Designing a minibinder against a four helix bundle protein

The target is a four helix bundle protein from Polycyclovorans algicola, and the sequence used here may be just one domain of it. The binding site runs mostly along helices, with a few loop residues, and mixes hydrophobic side chains with charged ones.

Target sequence: MSTPLALPLAVDACRELIVWMVNELYQFPRSQRYTLGTRIETLLLEVLERLLLSTCARPSEQARHLEPANAKLDLLRHLWRVALEVKAVAPKTHSHAAERLLDIAKQVGGWRRARGAP

The binder has 65 residues, arranged as two helices joined by a loop.

Starting design: MSRAEEREEERLIRKFRRLVERVAREMKEAGFNEDEQAPILELILEAARAFIEAHREFIERERRR

Predicted starting complex, target first:
């Protein structure tokens, strides 16, 4: 009897952050909402896509998706810092999502190390 | 809803359609059955619903102000 596929913790954490983050992106001032906000949205969805593709891949093939996911997370964390610098997001809101992004990055890092990455 | 707001909703829908298409293609190539595909597709659809609902909620709040 087969068990339903259990999604990796990083995938669920990413999904939860997406659901939370979407409202914050609409709180961006108009000058940043459809520029910086859209870039952040795009990266977050690209991370989700890569994590889902890794979930679908054989263990030996997962690094091919996890390496780009890690790179996109790094850029996303930098852009989230820019959002604070340009005052598109309040400091408390920034800290909350920054913590969650770091947690996702740690989970991706652990997943990468389990698949032989340095 | 303004022209720009309509374009934003269409953009969101296109993004999620492309995401579903890419992930579904990969699952079919990997031989996933329906039980294996369902939680992945449901997760994508949950994210899509959250974005579209947030967009429409934002527009509704702006109209009430």
């Amino acid at each position: 009897m087969s068990t339903p596929l259990a999604l990796p913790l990083a995938v669920d954490a990413c999904r939860e952050l997406i659901v939370w983050m979407v409202n914050e992106l609409y709180q961006f001032p108009r000058s940043q909402r459809y520029t910086l906000g859209t870039r952040i949205e795009t990266l977050l969805l690209e991370v989700l896509e890569r994590l889902l593709l890794s979930t679908c891949a054989r263990p030996s093939e997962q690094a091919r998706h996890l390496e780009p996911a890690n790179a996109k997370l790094d850029l996303l964390r930098h852009l989230w810092r820019v959002a604070l610098e340009v005052k598109a997001v309040a400091p408390k809101t920034h800290s909350h999502a920054a913590e969650r992004l770091l947690d996702i990055a740690k989970q991706v890092g652990g997943w990468r190390r389990a698949r032989g990455a340095p | 809803m303004s022209r720009a707001e309509e374009r934003e909703e269409e953009r969101l829908i296109r993004k999620f359609r492309r995401l579903v298409e890419r992930v579904a293609r990969e699952m079919k190539e990997a031989g996933f059955n329906e039980d294996e595909q369902a939680p992945i597709l449901e997760l994508i659809l949950e994210a899509a619903r959250a974005f579209i609902e947030a967009h429409r909620e934002f527009i509704e709040r702006e109209r009430r102000r």

All structures and all shifts in binding described here come from computation, not experiment. Each step alters the baseline, meaning the best design so far, and is compared with it; changes carry forward only when they improve on it. Target residues are always identified as the target's, and all others belong to the binder.

1. Weaker or stronger: the binder with E36A + E46L? Prediction: weaker. Both positions are in helix 2. E36 only grazes target L5, and alanine there has no lasting contact. E46 lies against target R15 and forms a salt bridge with it, while leucine does neither. Elsewhere, E62 gains a salt bridge to target R30 and F58 leaves target R33. The lost charge pair may contribute, but the two changes are not tested separately.

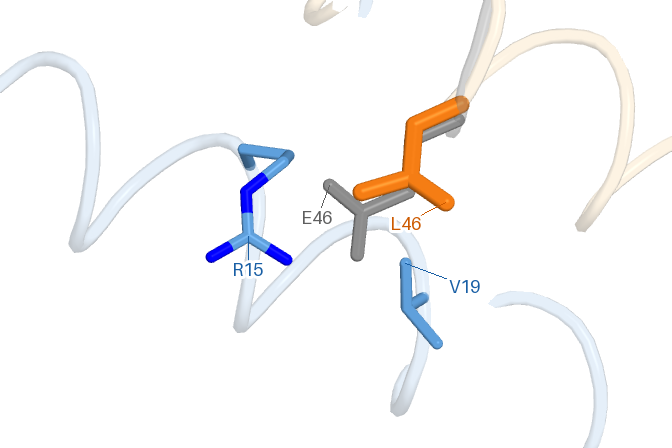
E46L beside target R15 and V19, with the old side chain in gray, the new one in orange and target residues in blue. Here and below, any dashes link polar atoms that lie close in one sampled model; a bond that most other predictions lack is treated as absent in the text.

2. What does V23E do to the strength of the complex? Prediction: weakens it greatly. V23, in helix 1, sits in light contact with target E49 and L53. With glutamate, the binder cannot be placed reliably, so its new contacts are unknown. A plausible cause is that a negative charge is poorly tolerated between another acid and a hydrophobic leucine.

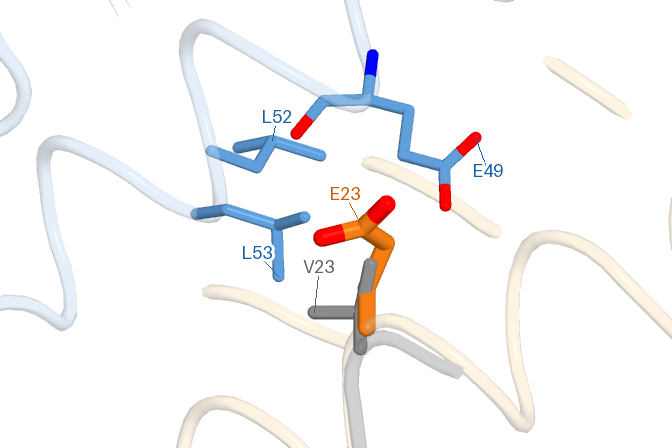
V23E, overlaid on the earlier design's pose, with target E49, L52 and L53.

3. Is E26H + A50S likely to strengthen binding? Prediction: no, it probably weakens it. Position 26 in helix 1 still rests on target L53, and position 50 in helix 2 still rests on target V19, so the contacts do not explain the loss. Serine does bring a polar hydroxyl toward a hydrophobic side chain, but either change could be responsible.

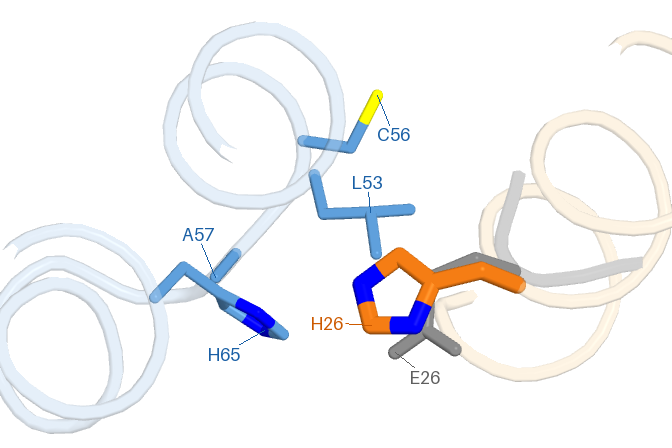
E26H with target L53, C56, A57 and H65.

4. Weaker or stronger: the binder with F32P + A54V + R61V? Prediction: much weaker. In the baseline, F32 in the loop covers target C56, while in helix 2, A54 fits against target V22 and Y26, and R61 brushes target Q27. The variant yields no trustworthy binding arrangement. Proline removes an aromatic ring and constrains the backbone, and valine adds bulk at a close contact, but the blame cannot be divided among the changes.

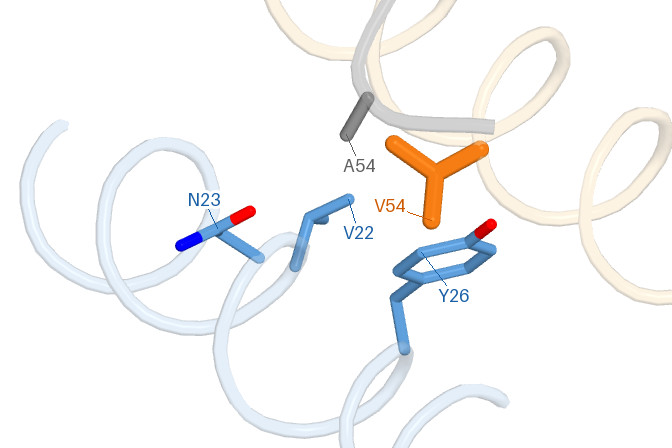
A54V with target V22, N23 and Y26.

5. What does R22D + A54V do to the strength of the complex? Prediction: weakens it greatly. R22 in helix 1 forms a salt bridge with target E49, and aspartate replaces that attraction with neighboring negative charges. V54 meets target V22 and N23, where alanine meets target V22 and Y26, and L43 picks up target L7. Charge repulsion is a natural suspect, though A54V is now part of two large predicted losses.

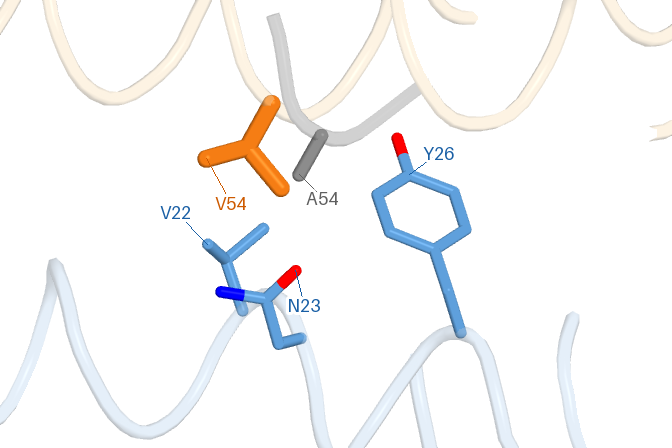
A54V next to target V22, N23 and Y26.

6. Is L12K + E46K + F58N likely to strengthen binding? Prediction: no, it probably weakens it a great deal. In helix 1, K12 turns a marginal contact with target E41 into a salt bridge. In helix 2, K46 gives up the bridge to target R15, and N58 keeps target Y26 but loses target R33, which pairs with E62 instead. E8 also leaves target Y34. The new charge pairs apparently cannot offset the combined costs.

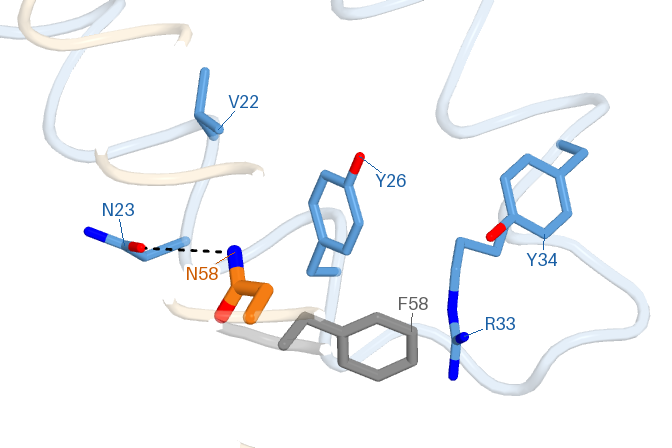
F58N among target V22, N23, Y26, R33 and Y34.

7. Weaker or stronger: the binder with L43F? Prediction: weaker. L43, in helix 2, nestles against target V11, R15 and L48. Phenylalanine keeps these neighbors and also reaches target L7 and L52, so the contacts alone do not account for the result. The rigid ring may fit less comfortably in this baseline, even though it touches more of the target.

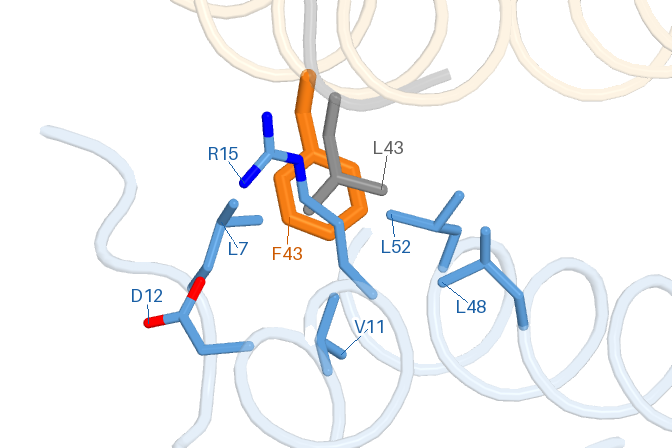
L43F with target L7, V11, D12, R15, L48 and L52.

8. What does E8D do to the strength of the complex? Prediction: nothing notable. E8, early in helix 1, leans on target Y34 and lies near the like charge of target E41. The shorter aspartate only skims target Y26 and Y34, while L43 gains target L52 and F51 gains target L45. Small gains and losses may cancel, and the baseline keeps E8.

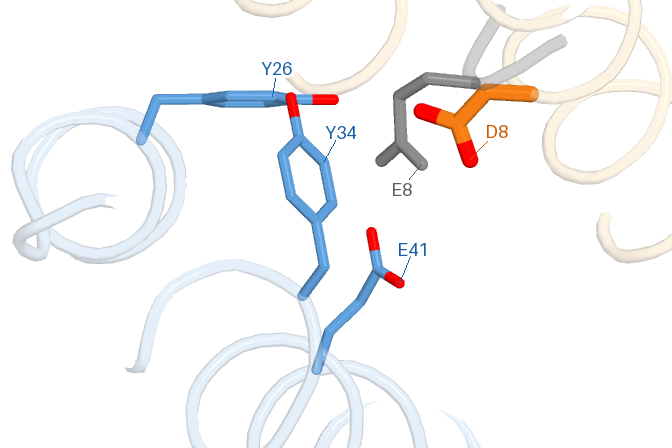
E8D near target Y26, Y34 and E41.

9. Is I40K + F58W likely to strengthen binding? Prediction: no, it probably weakens it. I40, in helix 2, contacts target L5 and L52. Lysine lies along target L52 and C56 and hydrogen bonds to target T55. W58 retains the contacts with target Y26 and R33, but H55 loses its hydrogen bond to target Y26, and L43 loses target L48. Either a charge on a hydrophobic patch or the larger ring could be disturbing the fit.

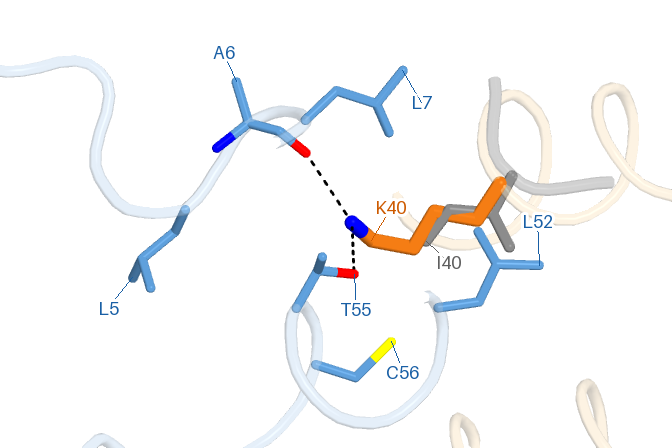
I40K with target L5, L7, L52, T55 and C56.

10. Weaker or stronger: the binder with L43Y? Prediction: weaker. Tyrosine keeps target R15 but trades the hydrophobic target V11 and L48 for target L7 and D12. Since phenylalanine also falls short in this baseline, the size or shape of the ring is a likelier cause than the hydroxyl alone.

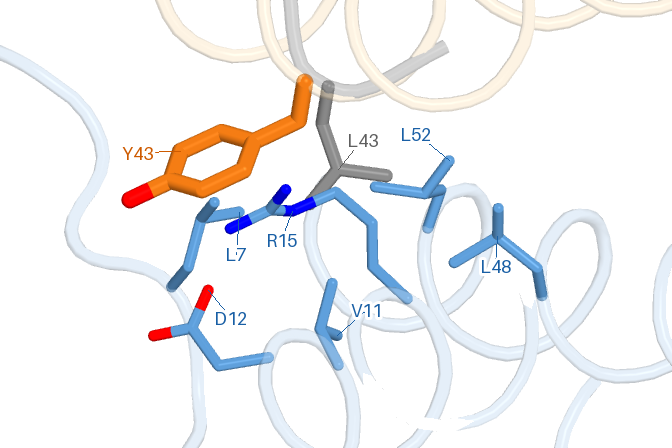
L43Y with target L7, V11, D12, R15, L48 and L52.

11. What does F16Y do to the strength of the complex? Prediction: weakens it greatly. F16, in helix 1, sits against target L45. Tyrosine preserves that contact and adds a hydrogen bond to target E41, while L43 loses target L48. Making room for the hydroxyl and stripping away its water may cost more than the new bond returns.

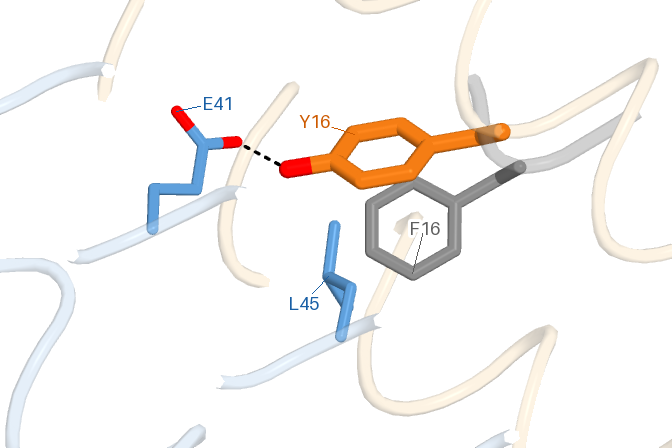
F16Y beside target E41 and L45.

12. Is A30Q likely to strengthen binding? Prediction: yes, likely. At the end of helix 1, A30 just reaches target C56, and the longer glutamine extends that light contact to target A57, R58 and E61. E26 now rests on target C56, though near the like charge of target E61, and F51 gains target L45. The benefit may come from broader coverage of this partly polar edge. A30Q joins the baseline.

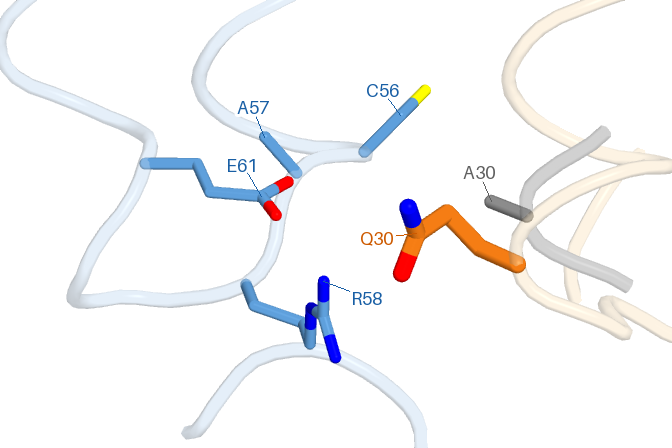
A30Q with target C56, A57, R58 and E61.

13. Weaker or stronger: the binder with E5D? Prediction: neither. E5, near the start of helix 1, has no persistent partner, and aspartate merely grazes target Y34. H55 loses its hydrogen bond to target Y26 with little apparent cost, suggesting that this bond contributes little. The change is not kept.

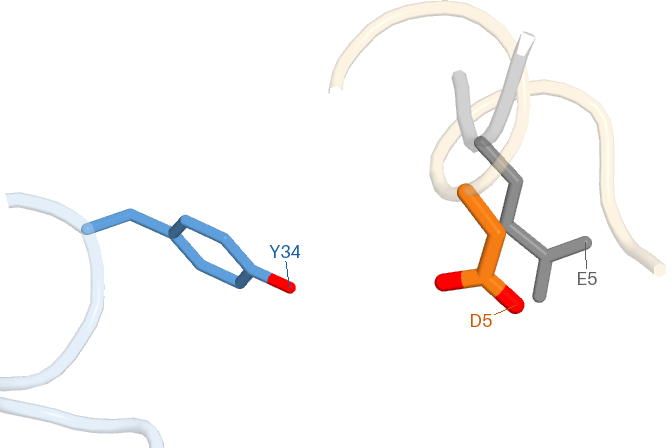
E5D near target Y34.

14. What does I40V do to the strength of the complex? Prediction: weakens it. In the current baseline I40 touches target L7, whereas valine, one carbon smaller, touches target L52. E26 moves away from target C56 and E61, and F51 from target L45, undoing contacts gained in step 12. Isoleucine's extra reach may help seat the binder as a whole.

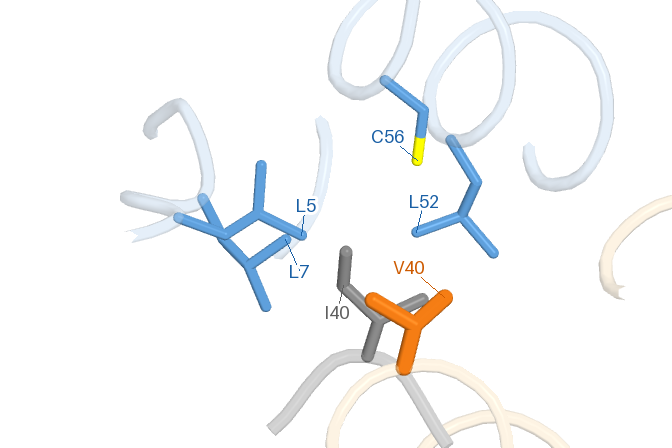
I40V with target L5, L7, L52 and C56.

15. Is L19I + H55F likely to strengthen binding? Prediction: yes, likely. In helix 1, I19 lies against target E49 just as leucine does, and nearby V23 settles onto target L53. In helix 2, F55 gives up histidine's hydrogen bond to target Y26 but stays against that residue. Better hydrophobic packing at either site could explain the gain. Both changes enter the baseline.

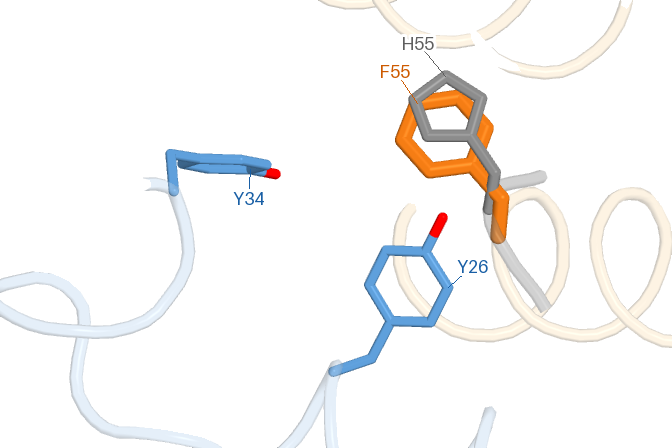
H55F beside target Y26 and Y34.

16. Weaker or stronger: the binder with R22V + F32E + D35S? Prediction: much weaker. V22 touches target L53 and avoids the like charge of target R50, but forfeits the salt bridge to target E49. E32 hardly reaches target C56, which phenylalanine covers, and S35 in helix 2 loses aspartate's hydrogen bond to target S2. Elsewhere, contacts form with target A57 and N23, while V23 leaves target L53 and L43 leaves target V11. Each change removes an interaction, so all may share in the loss.

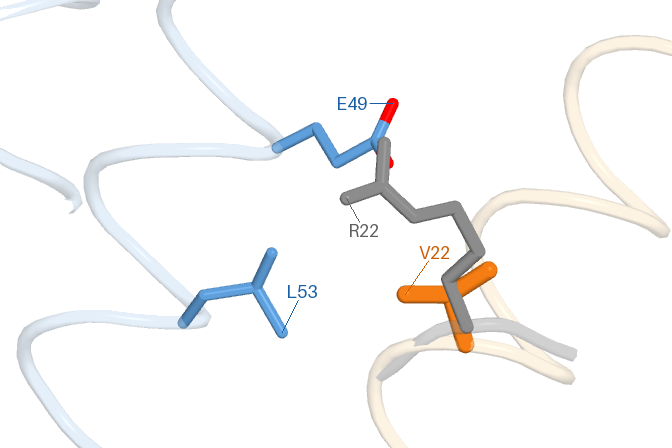
R22V with target E49 and L53.

17. What does K15A + L43F + F51A do to the strength of the complex? Prediction: strengthens it. In helix 1, A15 drops lysine's hydrogen bond to target T42. In helix 2, F51 lies against target I18, V22, E41 and L45, whereas alanine only skims target V19 and V22. F43 keeps target V11, R15 and L52, and exchanges target L48 for target L7 and D12. Meanwhile E5 and E8 come to rest on target Y26 and L12 on target V22, as A54 leaves target V22 and E46 loses its salt bridge to target R15. Since L43F alone is unfavorable in step 7, context seems to matter: removing bulk may let the helices reseat and accommodate the ring. No single change can be credited, and all three enter the baseline.

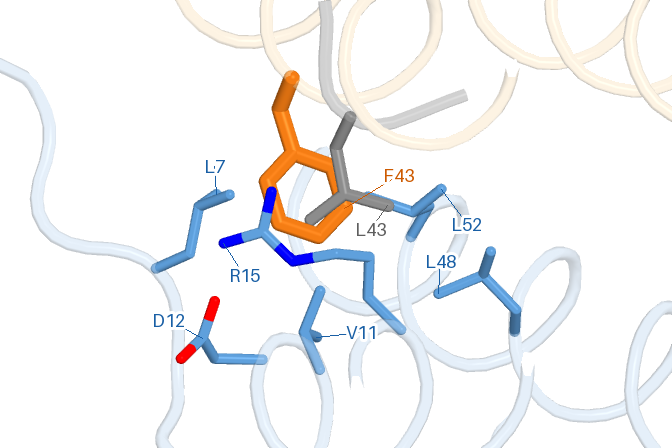
L43F among target L7, V11, D12, R15, L48 and L52.

18. Is E8F likely to strengthen binding? Prediction: no, probably neutral. E8 now lies on target Y26, still close to the negative charge of target E41. Phenylalanine removes that repulsion and contacts target V22 as well as target Y26. These contacts look favorable and do not explain the lack of gain. The baseline keeps E8.

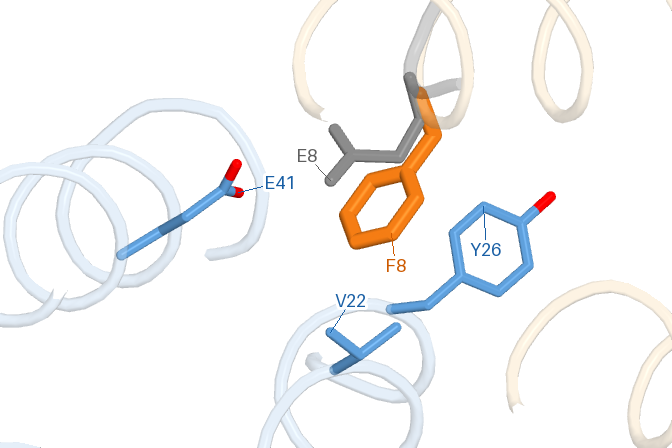
E8F with target V22, Y26 and E41.

The best design overall comes from step 17 and carries K15A + L19I + A30Q + L43F + F51A + H55F. It is predicted to bind far better than the starting design, and its interface is modelled with confidence.

Final design: MSRAEEREEERLIRAFRRIVERVAREMKEQGFNEDEQAPILEFILEAARAAIEAFREFIERERRR

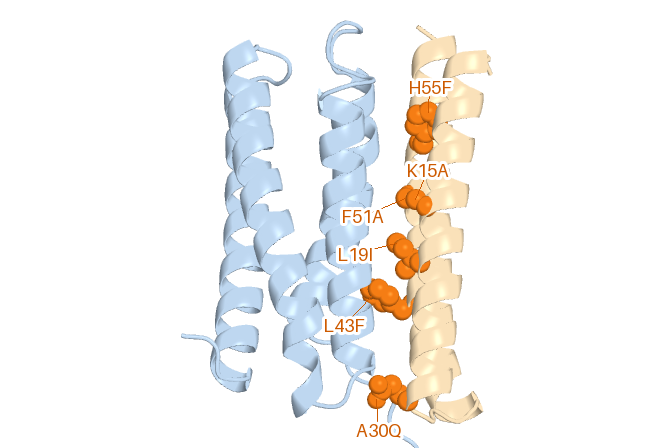
The whole final complex, with the target in pale blue, the binder in pale orange and side chains that differ from the start as orange spheres.

What does this target want from a binder? The predictions favor a hydrophobic face spanning both helices and the loop: F16 on target L45, V23 on target L52 and L53, M27 and F32 on target C56, I40 on target L5 and C56, and I44 on target L52. Farther along helix 2, they favor small residues at 50, 51 and 54, followed by F55, F58 and I59 around target N23, Y26 and Q27, although the evidence here comes from combined changes. Position 43 suits leucine in the starting design, and phenylalanine is favored only in a later baseline, together with A15 and A51.

Around that face, the favored design matches the target's polar groups. R11 pairs with target E41, R18 and R22 with target E49, and E26 with target R64. Q30, the only change predicted to help on its own, ends up resting on target A57 and hydrogen bonding to target E61. Positions 5 and 8 are indifferent to the substitutions tried, and the final design does without the salt bridge from E46.

The predictions argue against an acid at 23, tyrosine at 16 or 43, and shortening I40 to valine. Less directly, because other changes accompany them, they also discourage replacing R22 or F32, placing lysine at 40, and enlarging A54 to valine. An added hydrogen bond or salt bridge does not by itself secure stronger predicted binding, and the fit of the whole hydrophobic face appears to count for more.